Client: How does a nanobody grip a site that mixes charged helix side chains, greasy patches and exposed loop backbone? The target is a GIY-YIG catalytic domain-containing protein from an unclassified Curtobacterium.

Target sequence: MSALPSAARPEDVLARAVGDAVQVLNGQLRRAGAADVPNAPGLYAIWADGAVTEQLGIGSQGRAAPIYIGKAERSLRDRDLRAHFGVDGAKVRSGSSTLRRSLSALLADELELRPVPRGKTASDASKGFSLHPEDEGRLSTWMQDRLELATWALPVGLGIRLGDVESRVIRHWDPPLNIVHAPTSRTALRAARAALRFRAHDTIP

Starting nanobody: EVQLVESGGGLVQAGGSLRLSCVASGINIRGMSVAWYRQPPGNERDWVATISVLLETYADSVKGRFTVSRDNAKNTLYLQMNSLEPEDTATYYCWDQPRQIWGQGTLVTVSS

Modelled complex:
């Protein structure tokens, strides 16, 4: 759909889409599991209150900014409710979710999360980590109880790439759990994830 | 539960104007992305216009003639159609993009 091409139009459209996304993602918070998450491509924002940000050790932003921005190229409902939050009995593997790996690394001791190697075979640490199946459920319950979700469905007719909007929204808010595109280096978060990955691969039954 | 109801369609002569309404119930339209589509007789649905919080965009065939707007207090979206042409004859639908919910449609007939 090339309804809007012009020399200046793509950048103007992108800037307005970014502003639209920021406005929408700041305004309509809902608990994970709410039935009205769009079955459409778009962006999502994870929000947390000051008690949660203190628990995670990621500063005291309160509700000044979301803690994480992500995208879904096909379905916000599938990405957020099923893959990240484990709603509707969805099988969840933290190894397939950057959000869940980051939360696991920050909550491992408090929620007693046991890291395991990603995959079925013993492979090197470059494969990352996941959680013991029982602990996946405990993390999902914590996320459903403590985090809030806002979504922005990509409006039709814009002719822009979702990833371009995502990167600019991340630069705008600098969310503490975003690593890629984030203006601020996430050295402590990366170290926490590496430590948990090391525990997953260093543990021999 | 969630419903969208269009109204304001009818018969109008070429060059005339109509304003369509899309009243939402069961949802708050603030912060929503809503699109207007039309289905000419015997054809598929074509995209007409989209409105979100801070943006509006239009198909080339309607730019400068059609305007989308919203009234958050009335939970209603509008499509103002000016300089109507016979090819604008269609059933017009509003579509809540995030929930993929269609309205029932309202018929617009533009006579020569």
């Amino acid at each position: 759909m090339s309804a809007l091409p012009s020399a200046a139009r793509p950048e103007d459209v992108l800037a307005r889409a970014v502003g639209d996304a920021v406005q929408v993602l700041n305004g309509q918070l809902r608990r994970a599991g709410a039935a009205d998450v769009p079955n459409a491509p778009g962006l999502y924002a994870i929000w947390a209150d000051g008690a949660v940000t203190e628990q995670l050790g990621i500063g005291s932003q309160g509700r000044a900014a979301p803690i994480y921005i992500g995208k879904a190229e096909r379905s916000l409902r599938d990405r957020d409710l099923r893959a990240h939050f484990g709603v509707d009995g969805a099988k969840v593997r933290s190894g397939s979710s950057t959000l869940r790996r980051s939360l696991s690394a920050l909550l491992a001791d408090e929620l007693e999360l046991r890291p395991v190697p990603r995959g079925k075979t013993a492979s090197d640490a470059s494969k990352g980590f996941s959680l013991h199946p029982e602990d996946e459920g405990r993390l999902s319950t914590w996320m459903q109880d403590r985090l809030e979700l806002a979504t922005w469905a990509l409006p039709v007719g814009l002719g822009i790439r979702l990833g371009d909007v995502e990167s600019r929204v991340i630069r705008h808010w600098d969310p503490p759990l975003n690593i890629v595109h984030a203006p601020t280096s996430r050295t402590a978060l990366r170290a926490a994830r590496a430590a948990l990955r090391f525990r997953a691969h260093d543990t021999i039954p | 539960e969630v419903q969208l109801v269009e109204s304001g369609g009818g018969l109008v002569q070429a060059g005339g104007s109509l304003r369509l309404s899309c009243v939402a119930s069961g949802i708050n339209i603030r912060g929503m992305s809503v699109a207007w589509y039309r289905q000419p007789p015997g054809n598929e649905r074509d995209w007409v216009a989209t409105i979100s919080v801070l943006l509006e965009t239009y198909a080339d065939s309607v730019k400068g003639r059609f305007t989308v707007s919203r009234d958050n207090a009335k939970n209603t979206l509008y499509l103002q159609m000016n300089s109507l042409e016979p090819e604008d004859t269609a059933t017009y639908y509003c579509w809540d993009q995030p929930r993929q919910i269609w309205g029932q449609g309202t018929l617009v007939t533009v006579s020569s």

Consultant: Initially, the binder's CDR2 loop meets the target's Asp20 helix and Val156 to Leu158 loop, while CDR3 reaches Asn39 and Val156. Numbering is sequential along each chain, without an antibody scheme. All structures and binding effects here are computed, not measured.

Client: What do S52W, L54I, T57N and P98S do together?

Consultant: Predicted affinity is far lower, and no reliable pose emerges. Binder Ser52 normally hydrogen-bonds to target Asp20, where tryptophan may be too bulky, though any of these substitutions could contribute.

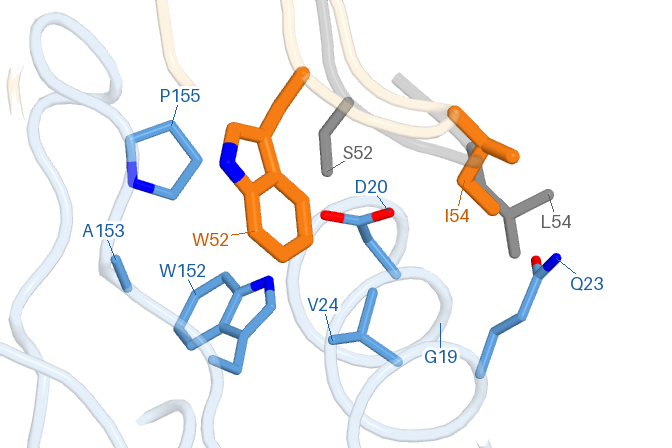
L54I and S52W near target Asp20, Gln23 and Pro155, with old side chains gray, new ones orange and target residues blue. In every panel, a dashed line is a polar contact in that particular model; some don't hold up in repeat predictions, and the text doesn't count them.

Client: And R30K, S52M, T57A and P98V?

Consultant: This mutant is predicted to bind much worse and cannot be placed confidently. Methionine lacks serine's hydroxyl for target Asp20, and alanine offers less surface to target Gly157 and Leu158; both plausibly hurt.

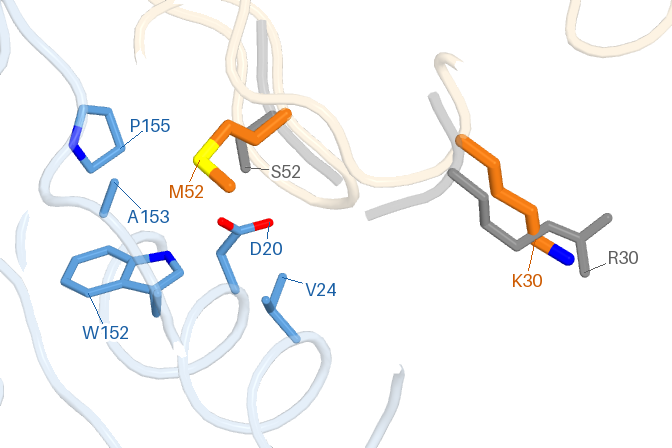
S52M and R30K, with target Asp20, Val24 and Trp152.

Client: What about L54Y alone?

Consultant: It is predicted to impair binding severely, leaving no trustworthy pose. Binder Leu54 rests against target Gly19, Asp20 and Gln23, and the larger ring perhaps cannot fit with the loop as it stands.

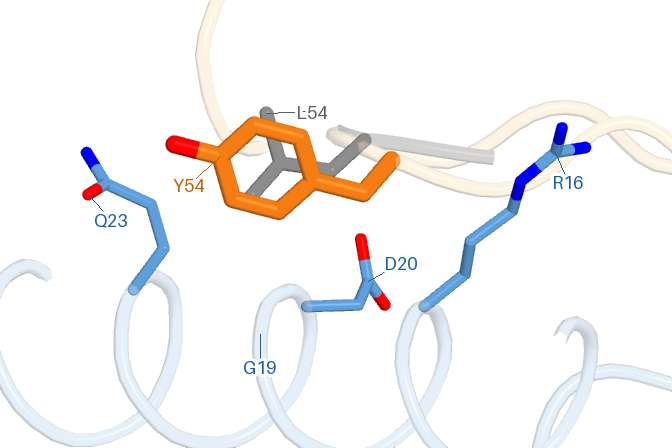
L54Y beside target Gly19, Asp20 and Gln23.

Client: How about S33N with T57I?

Consultant: The modelled interface improves, making this the baseline. In CDR1, Ser33 only grazes target Pro155, whereas Asn33 packs there and hydrogen-bonds to the target's Ala153 backbone. Binder Ile57 keeps threonine's contacts with target Gly157 and Leu158 but is more hydrophobic. Either substitution could supply the gain.

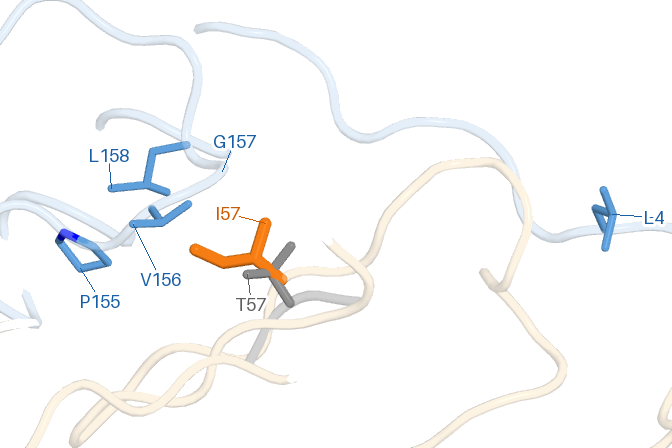
T57I beside target Val156, Gly157 and Leu158.

Client: What happens with T50L, S52R, L55Y and I57Y?

Consultant: Predicted affinity is much lower, with no dependable pose. The binder gives up the Thr50 and Ser52 hydroxyls, which bond to the target's Val156 backbone and Asp20 respectively, and the added bulk probably crowds CDR2.

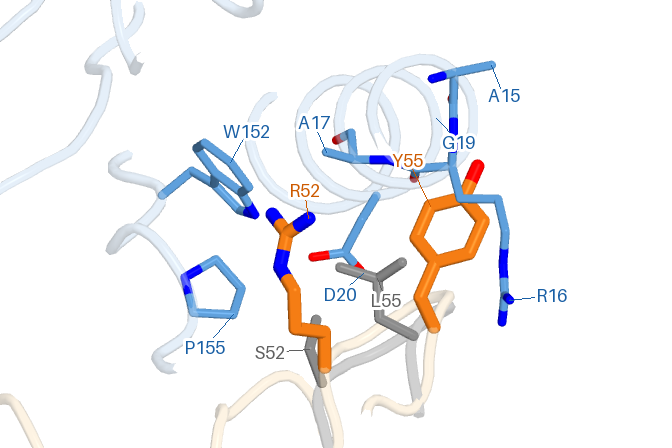
S52R and L55Y laid onto the baseline pose, near target Arg16, Ala17 and Asp20.

Client: And P98N, in CDR3?

Consultant: It is predicted to improve binding and joins the baseline. Asn98 lies against target Pro38 as proline does, while binder Leu55 loses touch with target Ala17. These contacts do not explain the gain.

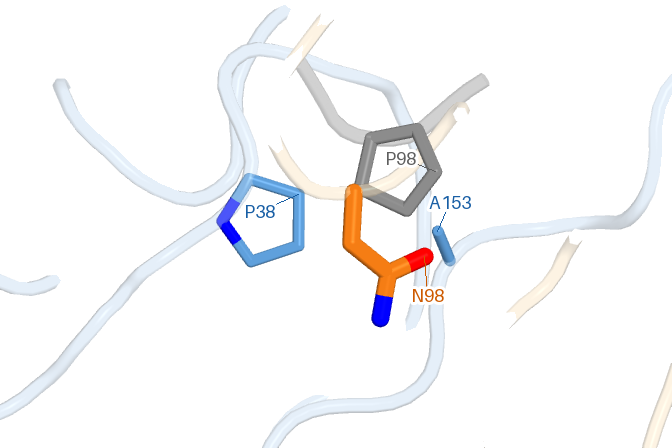
P98N with target Pro38 and Ala153.

Client: What of N33Y, E56M, W95I and R99L?

Consultant: The modelled interface deteriorates sharply, and the pose shifts. Binder Tyr33 adds packing against target Val24 and Trp152, but Ile95 loses tryptophan's contact with target Val156, and Leu99 loses arginine's salt bridge to target Asp36. Position 56 stays unengaged. CDR3 also sheds hydrogen bonds to target backbone, so its losses seem to outweigh the new packing.

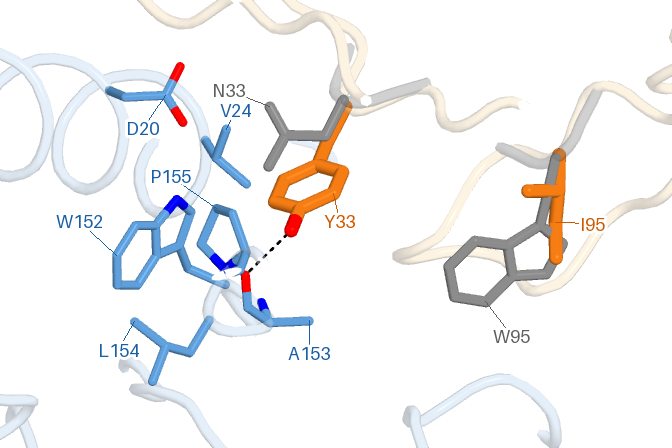
N33Y and W95I near target Val24, Trp152 and Pro155, with the old binder laid onto the new pose.

Client: How do M32N, V53A, L54Y and R99N fare?

Consultant: Predicted affinity is higher, and all four enter the baseline. Binder Tyr54 keeps the backbone bond to target Asp20 and covers Gln23 and Val24, which position 53 largely vacates. Binder Asn99 trades the Asp36 salt bridge for a hydrogen bond to target Arg77; position 32 has no steady contact either way. Since L54Y alone does badly, Ala53 may make room for the ring, though no mutant isolates that.

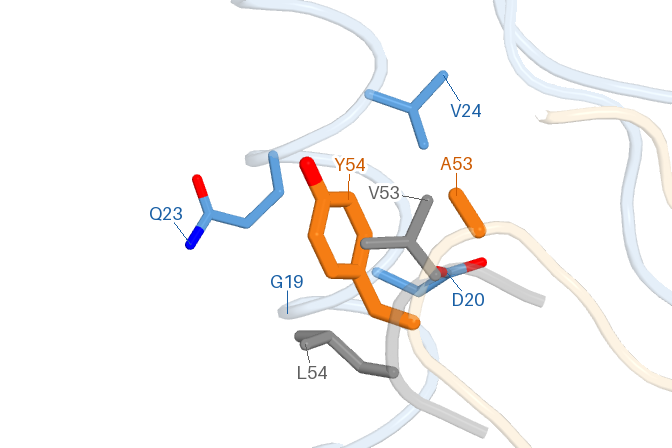
L54Y and V53A beside target Asp20, Gln23 and Val24.

Client: What about T50N, S52D, Y54L and E56K?

Consultant: That mutant is predicted to bind far worse, without a credible pose. Replacing binder Ser52 with aspartate puts a negative charge where a hydroxyl bonds to target Asp20, so repulsion is one likely cause.

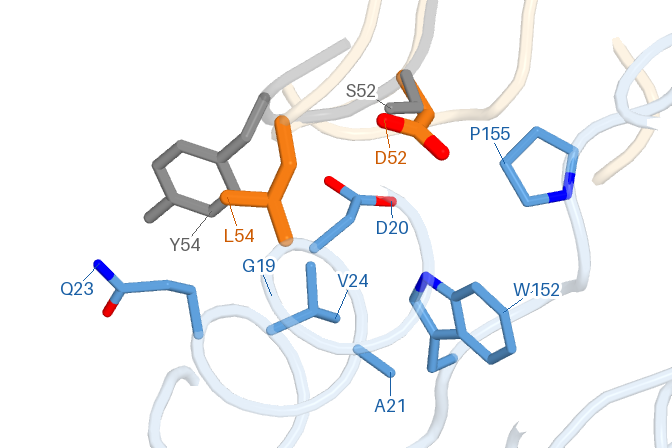
Y54L and S52D laid onto the baseline pose, near target Asp20, Gln23 and Val24.

Client: And T50Y with Y54L?

Consultant: Predicted affinity is far lower, and the binder's placement is uncertain. Tyrosine may not fit where binder Thr50 bonds to the target's Val156 backbone, and leucine offers the helix less surface.

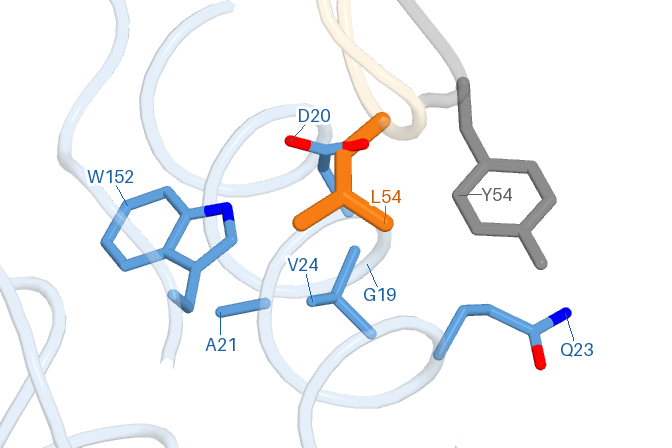
Y54L overlaid on the baseline pose, beside target Asp20, Gln23 and Val24.

Client: What do S52L and I57F do?

Consultant: They are predicted to impair binding greatly. Binder Leu52 touches target Asp20 without serine's hydrogen bond. Phe57 keeps target Leu158 and adds Leu4 and Arg16, but the pose moves and binder Thr50 loses its bond to target Val156. Extra packing apparently cannot replace those polar links.

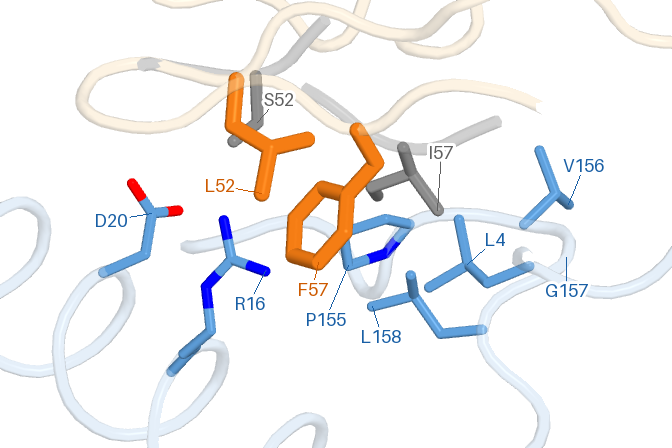
I57F and S52L with target Leu4, Arg16, Asp20 and Leu158.

Client: How about L55K?

Consultant: The modelled interface deteriorates badly. Binder Leu55 nestles against target Arg16, Asp20 and Leu158, which lysine merely brushes. Binder Ser52, Tyr54 and Glu56 also lose their hydrogen bonds to the helix, suggesting that leucine's hydrophobic packing seats CDR2.

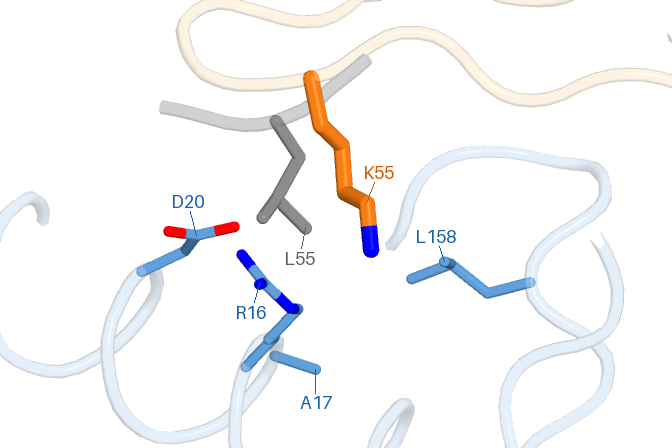
L55K among target Arg16, Asp20 and Leu158.

Client: And Y54F?

Consultant: Predicted affinity is about the same, so the baseline keeps Tyr54. Phenylalanine preserves the backbone bond to target Asp20 and the packing along the helix, implying that the hydroxyl is dispensable.

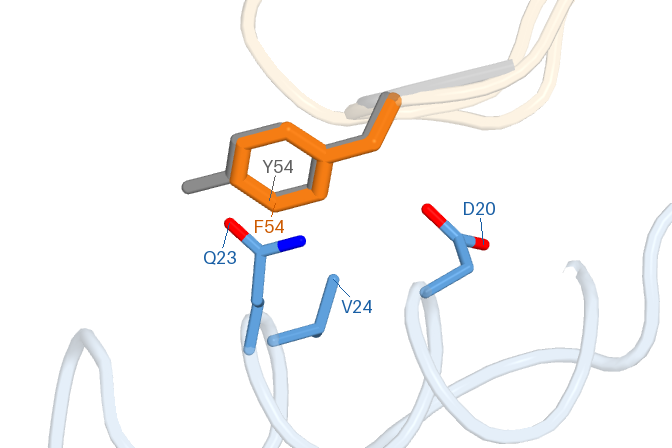
Y54F against target Asp20, Gln23 and Val24.

Client: What happens with N33G, S52I, I57W and Q97L?

Consultant: The mutant is predicted to bind much worse, and no convincing pose appears. Binder Asn33, Ser52 and Gln97 all supply hydrogen bonds, Gln97 to the backbone of target Leu154 and Val156. The replacement side chains cannot, which probably contributes.

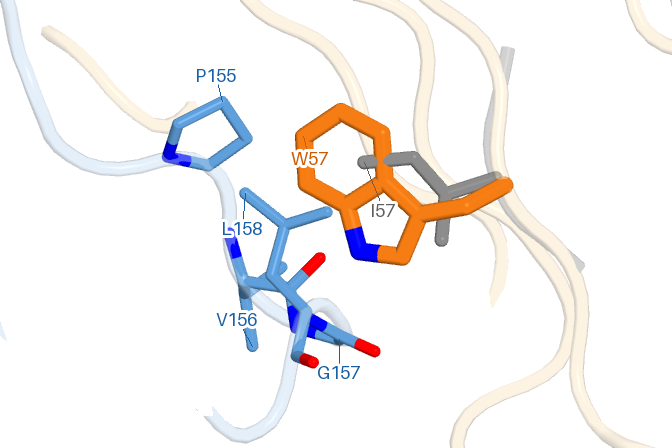
I57W laid onto the baseline pose, near target Gly157 and Leu158.

Client: What about E56L?

Consultant: Predicted binding is essentially unchanged, and Glu56 stays. Its backbone bond to target Arg16 gives way to leucine packing against target Met1 and Ala3, with backbone bonds to Ser2 and Leu4. That chain end may be too flexible to reward contact.

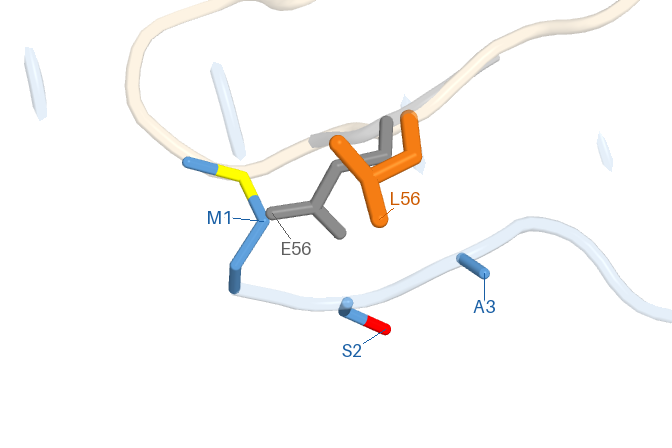
E56L beside target Met1, Ser2 and Ala3.

Client: And Y54L with Q97N?

Consultant: The modelled interface deteriorates greatly. Binder Leu54 loses target Val24, while the shorter Asn97 keeps its bond to target Leu154 but not to Val156. Binder Asn99 and Gln100 also release target Arg77 and Asn39. Either substitution could be responsible.

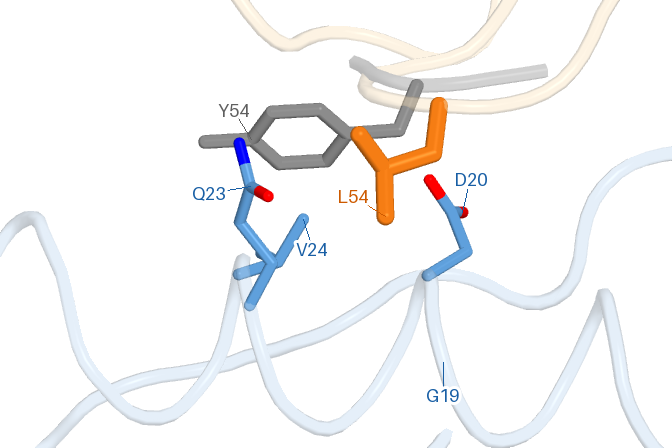
Y54L near target Gly19, Asp20, Gln23 and Val24.

Client: How does T50I with Y54L fare?

Consultant: Predicted affinity is much lower. Binder Ile50 touches target Pro155 instead of bonding to the Val156 backbone, and Leu54 again misses target Val24. Losing threonine's hydroxyl plausibly matters, but the two effects cannot be separated.

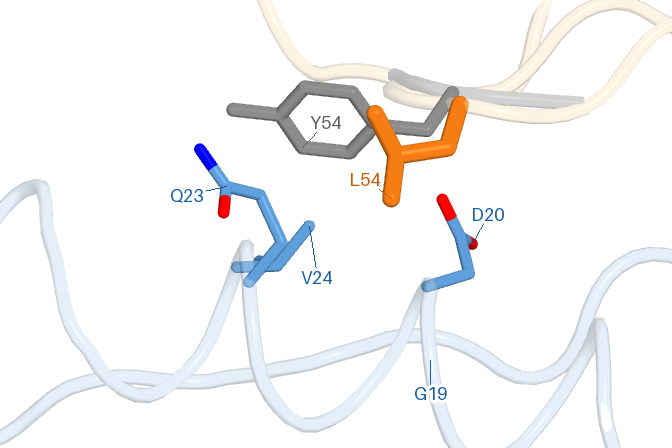
Y54L alongside target Asp20, Gln23 and Val24.

Client: Which design comes out best overall?

Consultant: The baseline carrying M32N, S33N, V53A, L54Y, T57I, P98N and R99N. It is predicted to bind far better than the start, with a confidently modelled interface.

Final sequence: EVQLVESGGGLVQAGGSLRLSCVASGINIRGNNVAWYRQPPGNERDWVATISAYLEIYADSVKGRFTVSRDNAKNTLYLQMNSLEPEDTATYYCWDQNNQIWGQGTLVTVSS

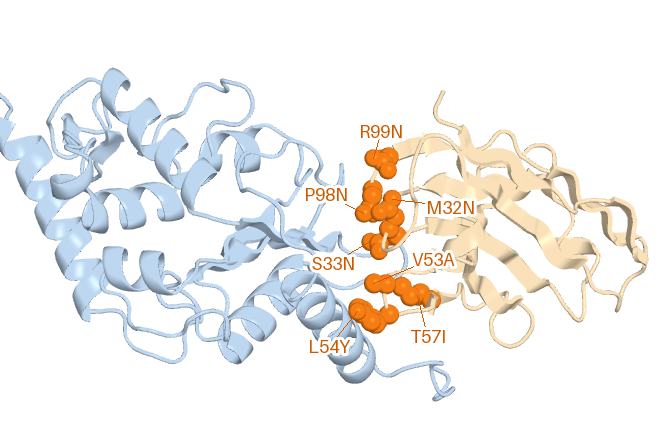
The whole final complex, with the target pale blue, the binder pale orange and side chains that differ from the start as orange spheres.

Client: So what does this target want from a binder?

Consultant: At the target's Asp20 helix, the predictions favor a small hydrogen-bond donor at binder position 52, hydrophobic leucine at 55, and tyrosine or phenylalanine at 54, probably with a small neighbor at 53. Along the target's Ala153 to Leu158 stretch, they favor binder Asn33, Thr50 and Gln97 bonding to exposed backbone, with Trp47, Ile57 and Trp95 providing nonpolar packing. The binder's polar Asn98, Asn99 and Gln100 engage target Pro38, Asn39 and Arg77.

They disfavor lysine at 55 and tyrosine at 54 in the otherwise unchanged starting binder. Bulk or charge at 52, larger residues at 50 and replacing Gln97 also look risky, though that evidence comes from combined substitutions. Added packing does not appear to pay when it costs these hydrogen bonds.